# Designing a two-helix minibinder for a Colletotrichum reverse transcriptase

An exposed protein surface poses a problem of balance: a binder must cover its aromatic and aliphatic side chains while finding partners for the charges and backbone groups among them. Here that surface belongs to a reverse transcriptase from the Colletotrichum acutatum species complex, possibly a single domain, and the binder has 66 residues. All structures and effects below are computed predictions, and real binding may differ.

Target sequence: MRVAFRRFPSPFQLMAEAYRDQPLDKLETIEGYSITPWEARINTVIDNDAVKATEAIQSGWAVRIATGSSARNGVVGYGSATMLPASLRGGGGVITASRTLDLRTEQNPYVAELAALAEAVKSLPQRLNYRAIHVFTRNKAAVLAIRNPRQQSGQREIRQLYAGVQDLQRKGNRVTLFWLPSAVESDLAQAAKAAGKESTRPNKTPQK

Starting binder: HELTEDERFLRELARVRNRVTDRFVDVLANGRSGDPAVRAELRRLRRELEQLNQTIDALMRRIRSQ

Modelled complex:
Amino acid sequence: MRVAFRRFPSPFQLMAEAYRDQPLDKLETIEGYSITPWEARINTVIDNDAVKATEAIQSGWAVRIATGSSARNGVVGYGSATMLPASLRGGGGVITASRTLDLRTEQNPYVAELAALAEAVKSLPQRLNYRAIHVFTRNKAAVLAIRNPRQQSGQREIRQLYAGVQDLQRKGNRVTLFWLPSAVESDLAQAAKAAGKESTRPNKTPQK
Amino acid sequence: HELTEDERFLRELARVRNRVTDRFVDVLANGRSGDPAVRAELRRLRRELEQLNQTIDALMRRIRSQ
Repeated sequence: MRVAFRRFPSPFQLMAEAYRDQPLDKLETIEGYSITPWEARINTVIDNDAVKATEAIQSGWAVRIATGSSARNGVVGYGSATMLPASLRGGGGVITASRTLDLRTEQNPYVAELAALAEAVKSLPQRLNYRAIHVFTRNKAAVLAIRNPRQQSGQREIRQLYAGVQDLQRKGNRVTLFWLPSAVESDLAQAAKAAGKESTRPNKTPQK
Repeated sequence: HELTEDERFLRELARVRNRVTDRFVDVLANGRSGDPAVRAELRRLRRELEQLNQTIDALMRRIRSQ
């Protein structure tokens, strides 16, 4: 049988297939979400190649989210920056959010990054359906922990991230988490870093 | 609740787009750095994904306008 590159029919082939049999959409939806527990791990990419990482973060066909955490002025916080595909954002640009999470004595930056990822995924519009969703972080340790969850700090945040990703994927979305090497510059990553720094400006206090 | 013909087509397109997305990610994760064939495949997949997204978005707009 012809083979991995030919498993993805053109839009015209899909139109012909859709007219032949109407039960496929319900069965296809169930099968897309009926993966075994061992297949439920979040898809992750770690690669030092700056050209490939740049291609990933510049892929405008996907919903793209970058995160950044900050620890200063007695607090820990995070920021995120989201770019929706043009059809969803109505011509708007990068959407940022920030949150002051905890007093610094109660939270470390690694756990803050895990919390940032979980909150960013949870904060996505509830009506996102059938989208590729690419999440970017500069924290390699966070990506490794999410790839292979073990007994370590941040387990609550990892479980929250997994639940959020599972909710998104039940809606037909496809989530991938990328480590973004420091050599790769991106307006999206810079916006996330700036939002994170905003959450730790002087006199910031943890929010609800 | 029965899906309309357009809604069934939308689900099928999205499933295909997710499969192409998985291939794109696989080529990113496993392709050799600096390989012209890898770069060409990424460009081809990106164009296919852009076309799929345009069709999906047009269909979603049609469904929403009803």

Each round mutates the parent sequence, meaning the best binder so far, and is judged against it.

## The target-facing side of helix 1

Round 1 makes Ala14→Val, where the alanine rests against target Tyr130. The modelled interaction gets weaker. Valine still meets Tyr130, but the binder shifts: its Met60 reaches that tyrosine and its Thr21 leaves target Trp61. The branched side chain may be awkward to accommodate in this setting.

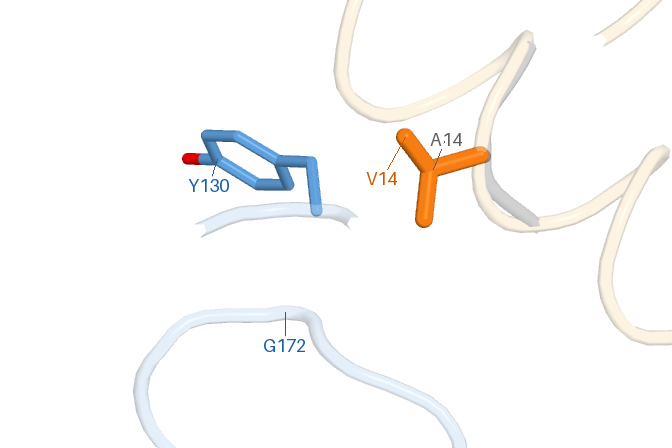
Ala14→Val near target Tyr130 and Gly172, with the parent overlaid on the new pose, the old side chain gray, the new one orange and target residues blue. In every panel, a dashed line is a polar contact in that particular model; the text follows the consensus of the predictions, so the two can differ.

Round 2 tries Leu28→Asp. The leucine lies against target Lys52, Ala56 and Phe178, and its backbone hydrogen-bonds to Lys52. This variant is expected to be a weaker binder. It docks differently and Asp28 finds no lasting partner, probably because a carboxylate is costly to bury against a largely nonpolar patch.

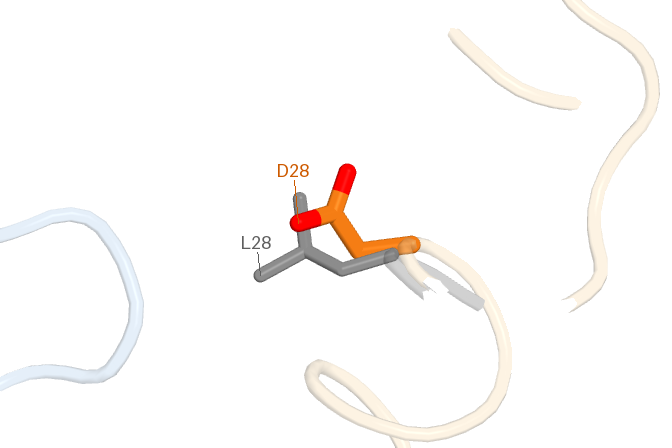
Leu28→Asp with the parent overlaid on the new pose and no target residue near enough to draw.

Round 3 combines Arg17→Tyr and Val20→Phe. The arginine hydrogen-bonds to the backbone of target Tyr130 and touches Arg131, while the valine has no steady partner. The modelled interaction weakens. The binder sits differently, with Tyr17 against target Gln151 and Phe20 against Phe8 and Leu14, suggesting that the added rings favor a competing surface.

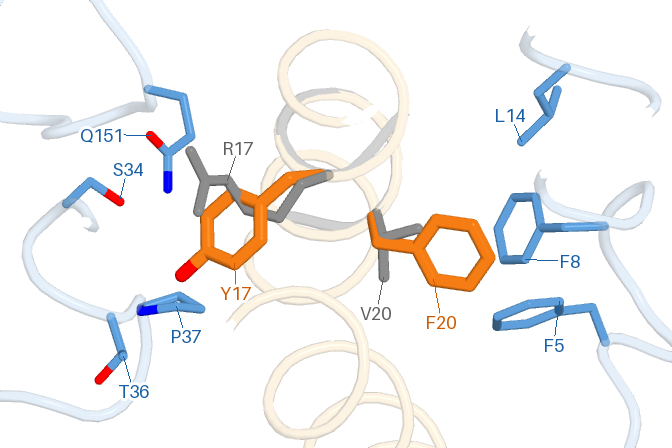
Arg17→Tyr and Val20→Phe, with the parent overlaid on the new pose, among target residues including Phe8, Leu14 and Gln151.

Round 4 pairs Ala14→Val, beside target Tyr130, with Phe24→Trp, where the phenylalanine touches only target Trp61. The result is expected to be a much stronger binder and becomes the parent sequence. Val14 stays on Tyr130, while Trp24 reaches target Glu55, Ala56, Ser59, Trp61, His134 and Phe178. Binder Asn53 now lies against Trp61 and Met60 against Tyr130, while Thr21 leaves Trp61. Since Val14 alone was unfavorable, the gain likely comes from the indole filling a hollow between the target's helix and strands.

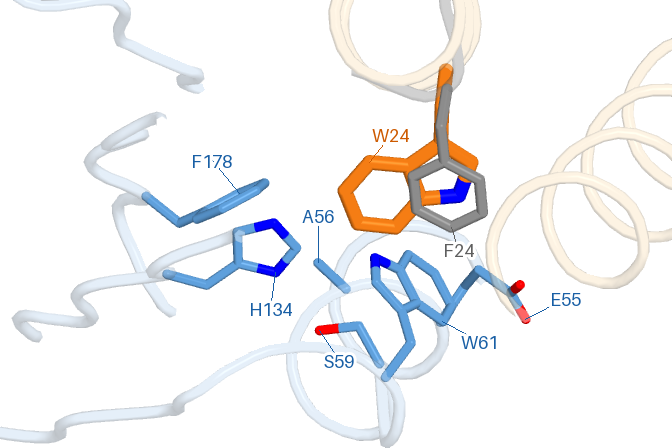
Phe24→Trp among target Glu55, Ala56, Ser59, Trp61, His134 and Phe178.

## Helix 2 and its neighbors on helix 1

Round 5 introduces Arg44→Glu at a helix 2 position with no steady target contact. The modelled interaction gets stronger, and Glu44 joins the parent sequence. The glutamate has no partner either, and binder Ser33 sits less snugly against target Asp49. Contacts do not explain the gain, though a better charge balance within this arginine-rich helix might.

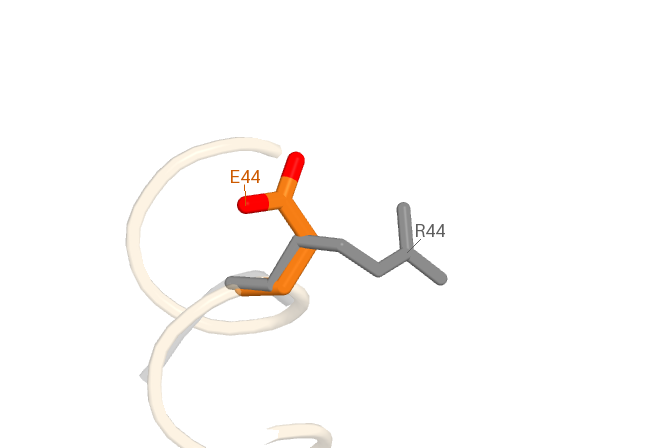
Arg44→Glu, with no target residue near enough to draw.

In round 6, Leu28→Ala shortens a residue that now lies against target Lys52 and Glu55. Predicted binding is far weaker, and the binder cannot be placed reliably. Alanine could still offer the backbone hydrogen bond to Lys52, so this result and the aspartate both suggest a need for nonpolar bulk.

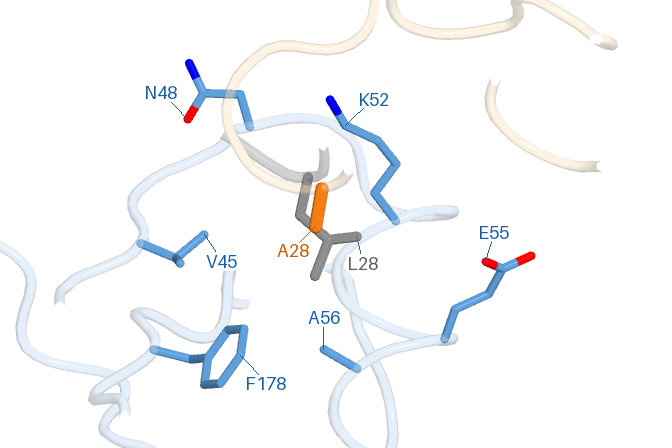
Leu28→Ala near target residues including Lys52, Glu55, Ala56 and Phe178.

Round 7 makes Asp57→Glu and Met60→Lys. The aspartate hydrogen-bonds to target Ser87 and forms a salt bridge with Arg131, and the methionine covers Asn129 and Tyr130. The modelled interaction gets much weaker, with no dependable placement. A longer acid may misalign the salt bridge, or lysine may bring unwelcome charge near Arg131.

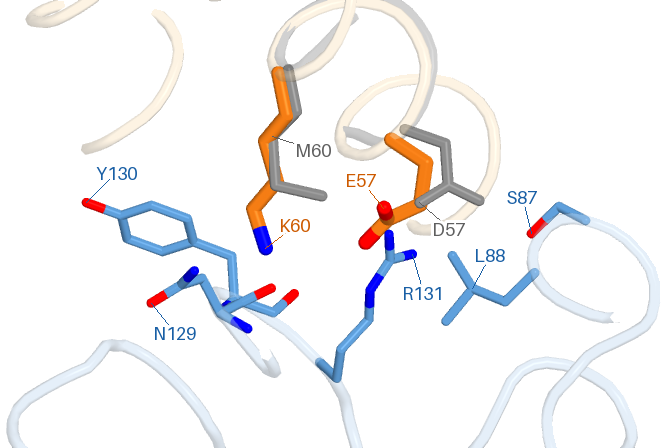
Asp57→Glu and Met60→Lys, overlaid on the parent's pose, near target Ser87, Asn129, Tyr130 and Arg131.

Round 8 tests Leu42→Ala and Asn53→Leu, where the leucine only grazes target Glu55 and the asparagine meets Trp61. A much weaker binder is expected, and its position is uncertain. Possible causes are lost support between the binder's helices or the loss of a polar group near the target backbone.

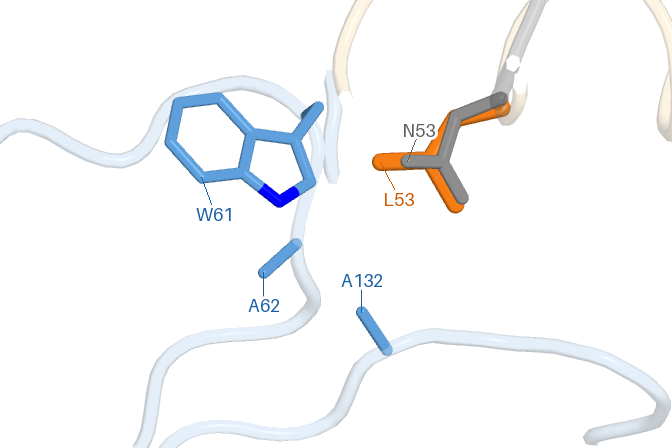
Asn53→Leu, overlaid on the parent's pose, near target Trp61, Ala62 and Ala132.

Round 9 replaces two leucines through Leu10→Ala and Leu49→Pro. They lie against target Tyr130 and Trp61, respectively. The modelled interaction weakens sharply, and no clear docking emerges. Both aromatics stand to lose cover, and proline probably distorts helix 2, but the effects cannot be separated.

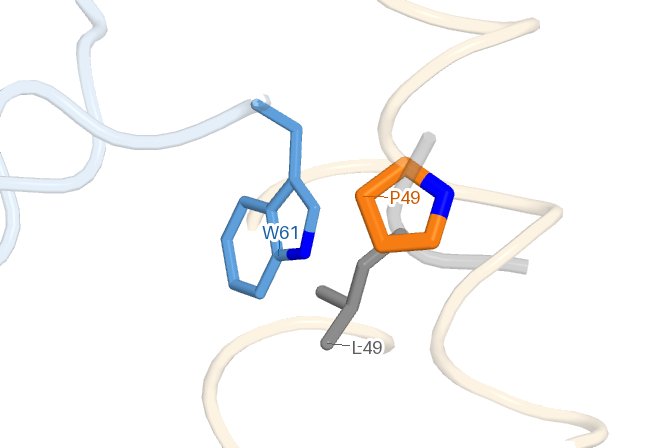
Leu49→Pro beside target Trp61.

## The hollow beside target Trp61 and the binder's loop

Round 10 makes Trp24→Phe alone, at the residue spanning target Trp61, His134, Phe178 and the neighboring helix. The variant is expected to be a far weaker binder and has no reliable placement. This isolates the tryptophan's contribution, which plausibly comes from a reach that the smaller ring lacks.

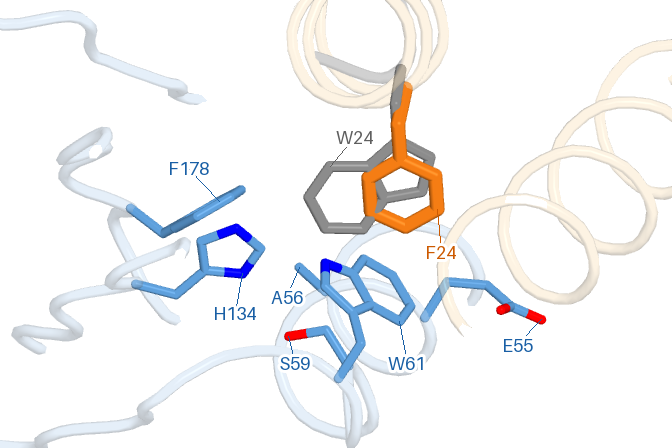
Trp24→Phe among target Glu55, Ala56, Ser59, Trp61, His134 and Phe178.

Round 11 couples Trp24→Phe, in the same hollow, with Met60→Arg, where the methionine touches target Asn129 and Tyr130. Predicted binding is much weaker, and the docking is unresolved. Losing the indole is enough to account for this, so little can be concluded about arginine.

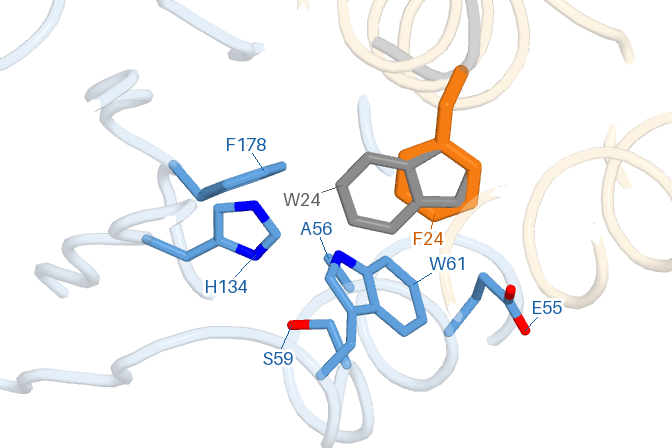
Trp24→Phe, overlaid on the parent's pose, near target residues including Trp61, His134 and Phe178.

Round 12 brings Val25→Leu and Ser33→His. The valine touches target Val45 and Thr176, and the loop serine hydrogen-bonds to Asp49. The modelled interaction gets weaker. Leu25 moves to target Phe178, while His33 keeps the bond and also lies against Asp49 and Val51. The binder shifts, adding contacts from its Asn18 and Thr21 to target Arg174 and from Thr21 to Trp61, but its Asn53 leaves Trp61. The larger side chains may gain these contacts at the expense of overall fit.

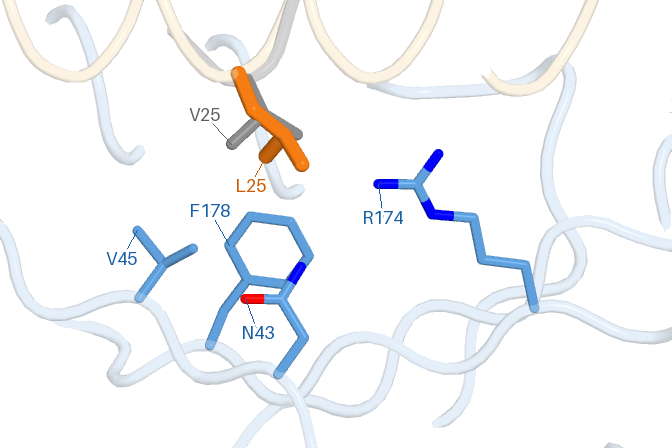
Val25→Leu, with the parent overlaid on the new pose, near target Asn43, Val45, Arg174 and Phe178.

## The polar rim and the target's Tyr130 loop

Round 13 makes Asp22→Asn and Arg39→His. The aspartate hydrogen-bonds to target Asn43 and forms a salt bridge with Arg174, whereas the arginine just brushes Val51. This is expected to be a much weaker binder, and it cannot be positioned with confidence. Neutralizing the salt bridge is the likelier cause, although His39 may contribute.

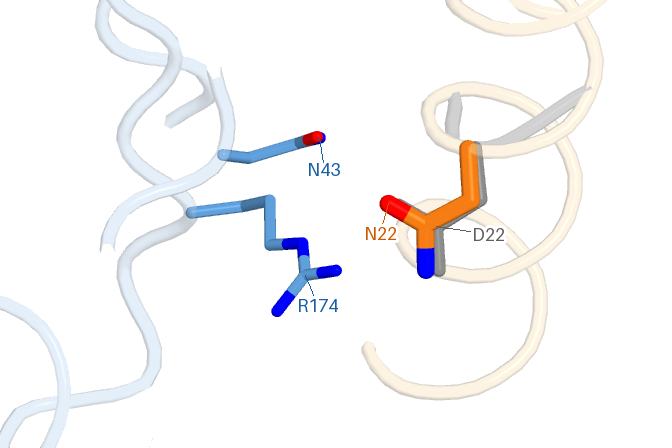
Asp22→Asn, overlaid on the parent's pose, near target Asn43 and Arg174.

Round 14 combines Arg17→His and Asn53→Tyr, at residues that hydrogen-bond to the target's Tyr130 backbone and touch its Trp61, respectively. The modelled interaction gets far weaker. Tyr53 meets target Trp61, Arg131 and Ala132 and bonds to the Ala132 backbone, but His17 only skims Arg131, Ala132, Gly172 and Arg174. Binder Ala29 replaces Val25 against target Val45. The tyrosine's contacts may fail to repay the lost arginine bond, or its ring may crowd the site.

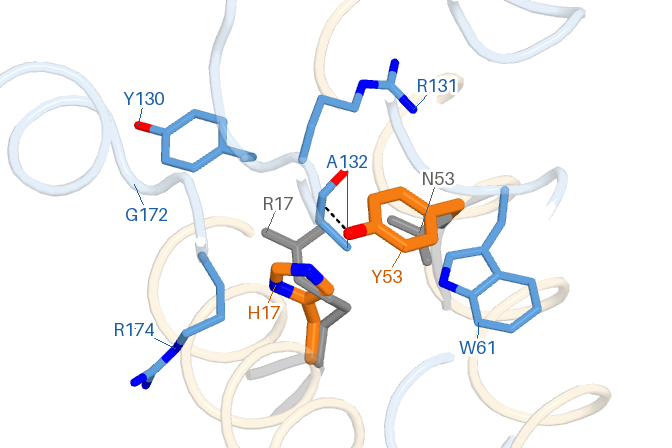
Arg17→His and Asn53→Tyr, with the parent overlaid on the new pose, near target residues including Trp61, Tyr130, Arg131 and Ala132.

Round 15 applies Asp22→Gln and Asp57→Gln to the partners of target Arg174 and Arg131. A far weaker binder is expected. It docks differently, and neither glutamine holds a steady contact, suggesting that the salt bridges help set the binder's orientation.

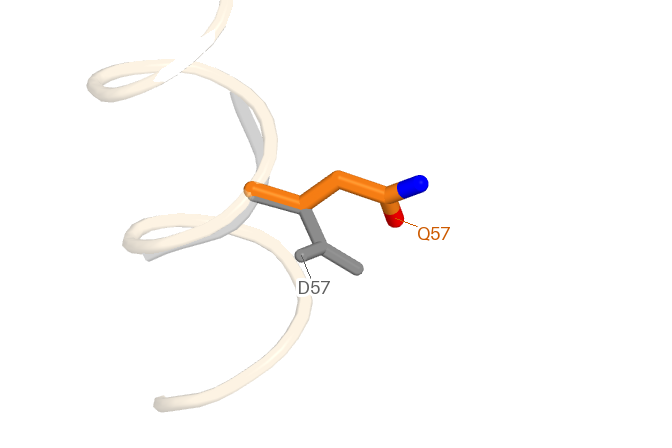
Asp57→Gln with the parent overlaid on the new pose and no target residue near enough to draw.

Round 16 tries Leu10→Asn and Arg46→Met. The leucine covers target Tyr130, and the arginine lies along Trp61 while pairing with Glu55. The modelled interaction weakens greatly, leaving the placement in doubt. Methionine cannot form the salt bridge and asparagine offers little nonpolar cover, so either could be responsible.

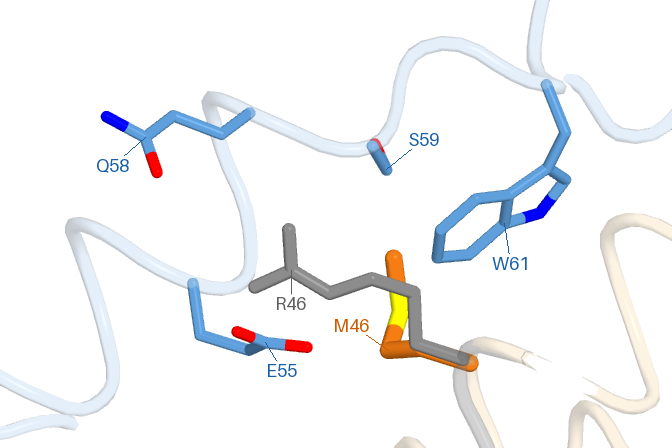
Arg46→Met, overlaid on the parent's pose, near target Glu55, Gln58, Ser59 and Trp61.

Round 17 makes Asn53→Gln and Met60→Phe, where the asparagine touches target Trp61 and the methionine touches Asn129 and Tyr130. The modelled interaction gets stronger, and both mutations are kept. Gln53 hydrogen-bonds to the Tyr130 backbone, and Phe60 retains the methionine's partners. Binder Ile56 also reaches Tyr130, while Trp24 loses target Glu55. A longer amide and a flat ring probably enclose the tyrosine's loop better, though neither is tested alone.

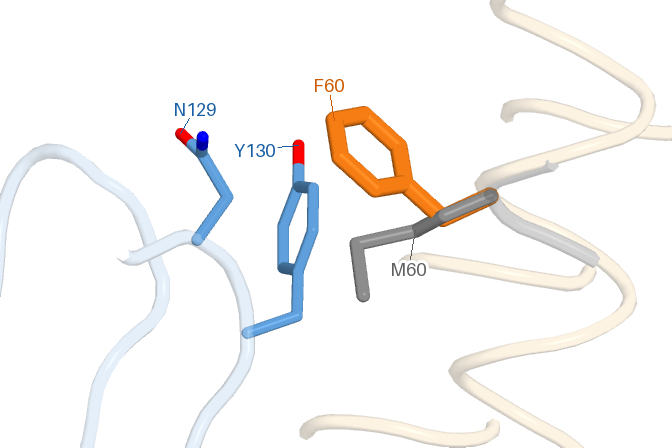
Met60→Phe, with the parent overlaid on the new pose, beside target Asn129 and Tyr130.

## The interface as a whole

The best design comes from round 17 and carries Ala14→Val, Phe24→Trp, Arg44→Glu, Asn53→Gln and Met60→Phe. It is expected to be a much stronger binder than the starting design, and its interface is predicted with confidence.

Final binder: HELTEDERFLRELVRVRNRVTDRWVDVLANGRSGDPAVRAELRELRRELEQLQQTIDALFRRIRSQ

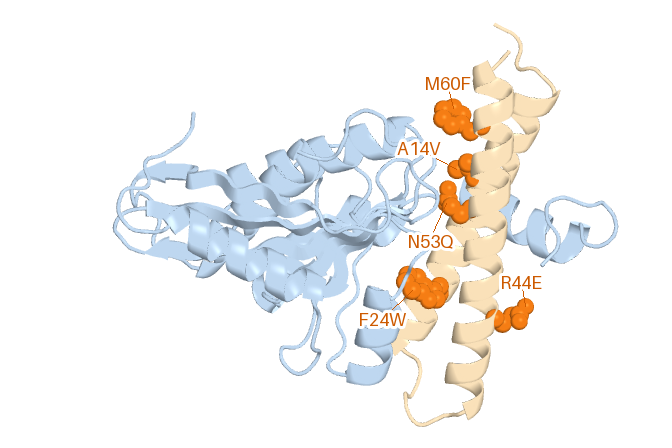
The final complex, with the target pale blue, the binder pale orange and side chains that differ from the start shown as orange spheres.

The predictions most clearly favor tryptophan at binder position 24, in the hollow beside target Trp61, His134 and Phe178, and leucine at 28 against the target's Lys52 helix. They also favor glutamate over arginine at 44, away from direct contact.

The remaining preferences rest largely on paired mutations and are less certain. Target Tyr130 is surrounded by nonpolar binder residues Leu10, Val14, Ile56 and Phe60, while Arg17 and Gln53 bond to its backbone. Binder Arg46, Leu49 and Glu50 cover target Trp61. Around these aromatics, the predictions favor matched charges: binder Asp22 with target Arg174, Asp57 with Arg131, and Arg46 with Glu55.

They argue against shrinking position 24 and against a small or acidic residue at 28. More tentatively, they disfavor neutralizing the salt bridges, replacing Arg17 with a ring, enlarging positions 25 and 33 together, and putting proline in helix 2.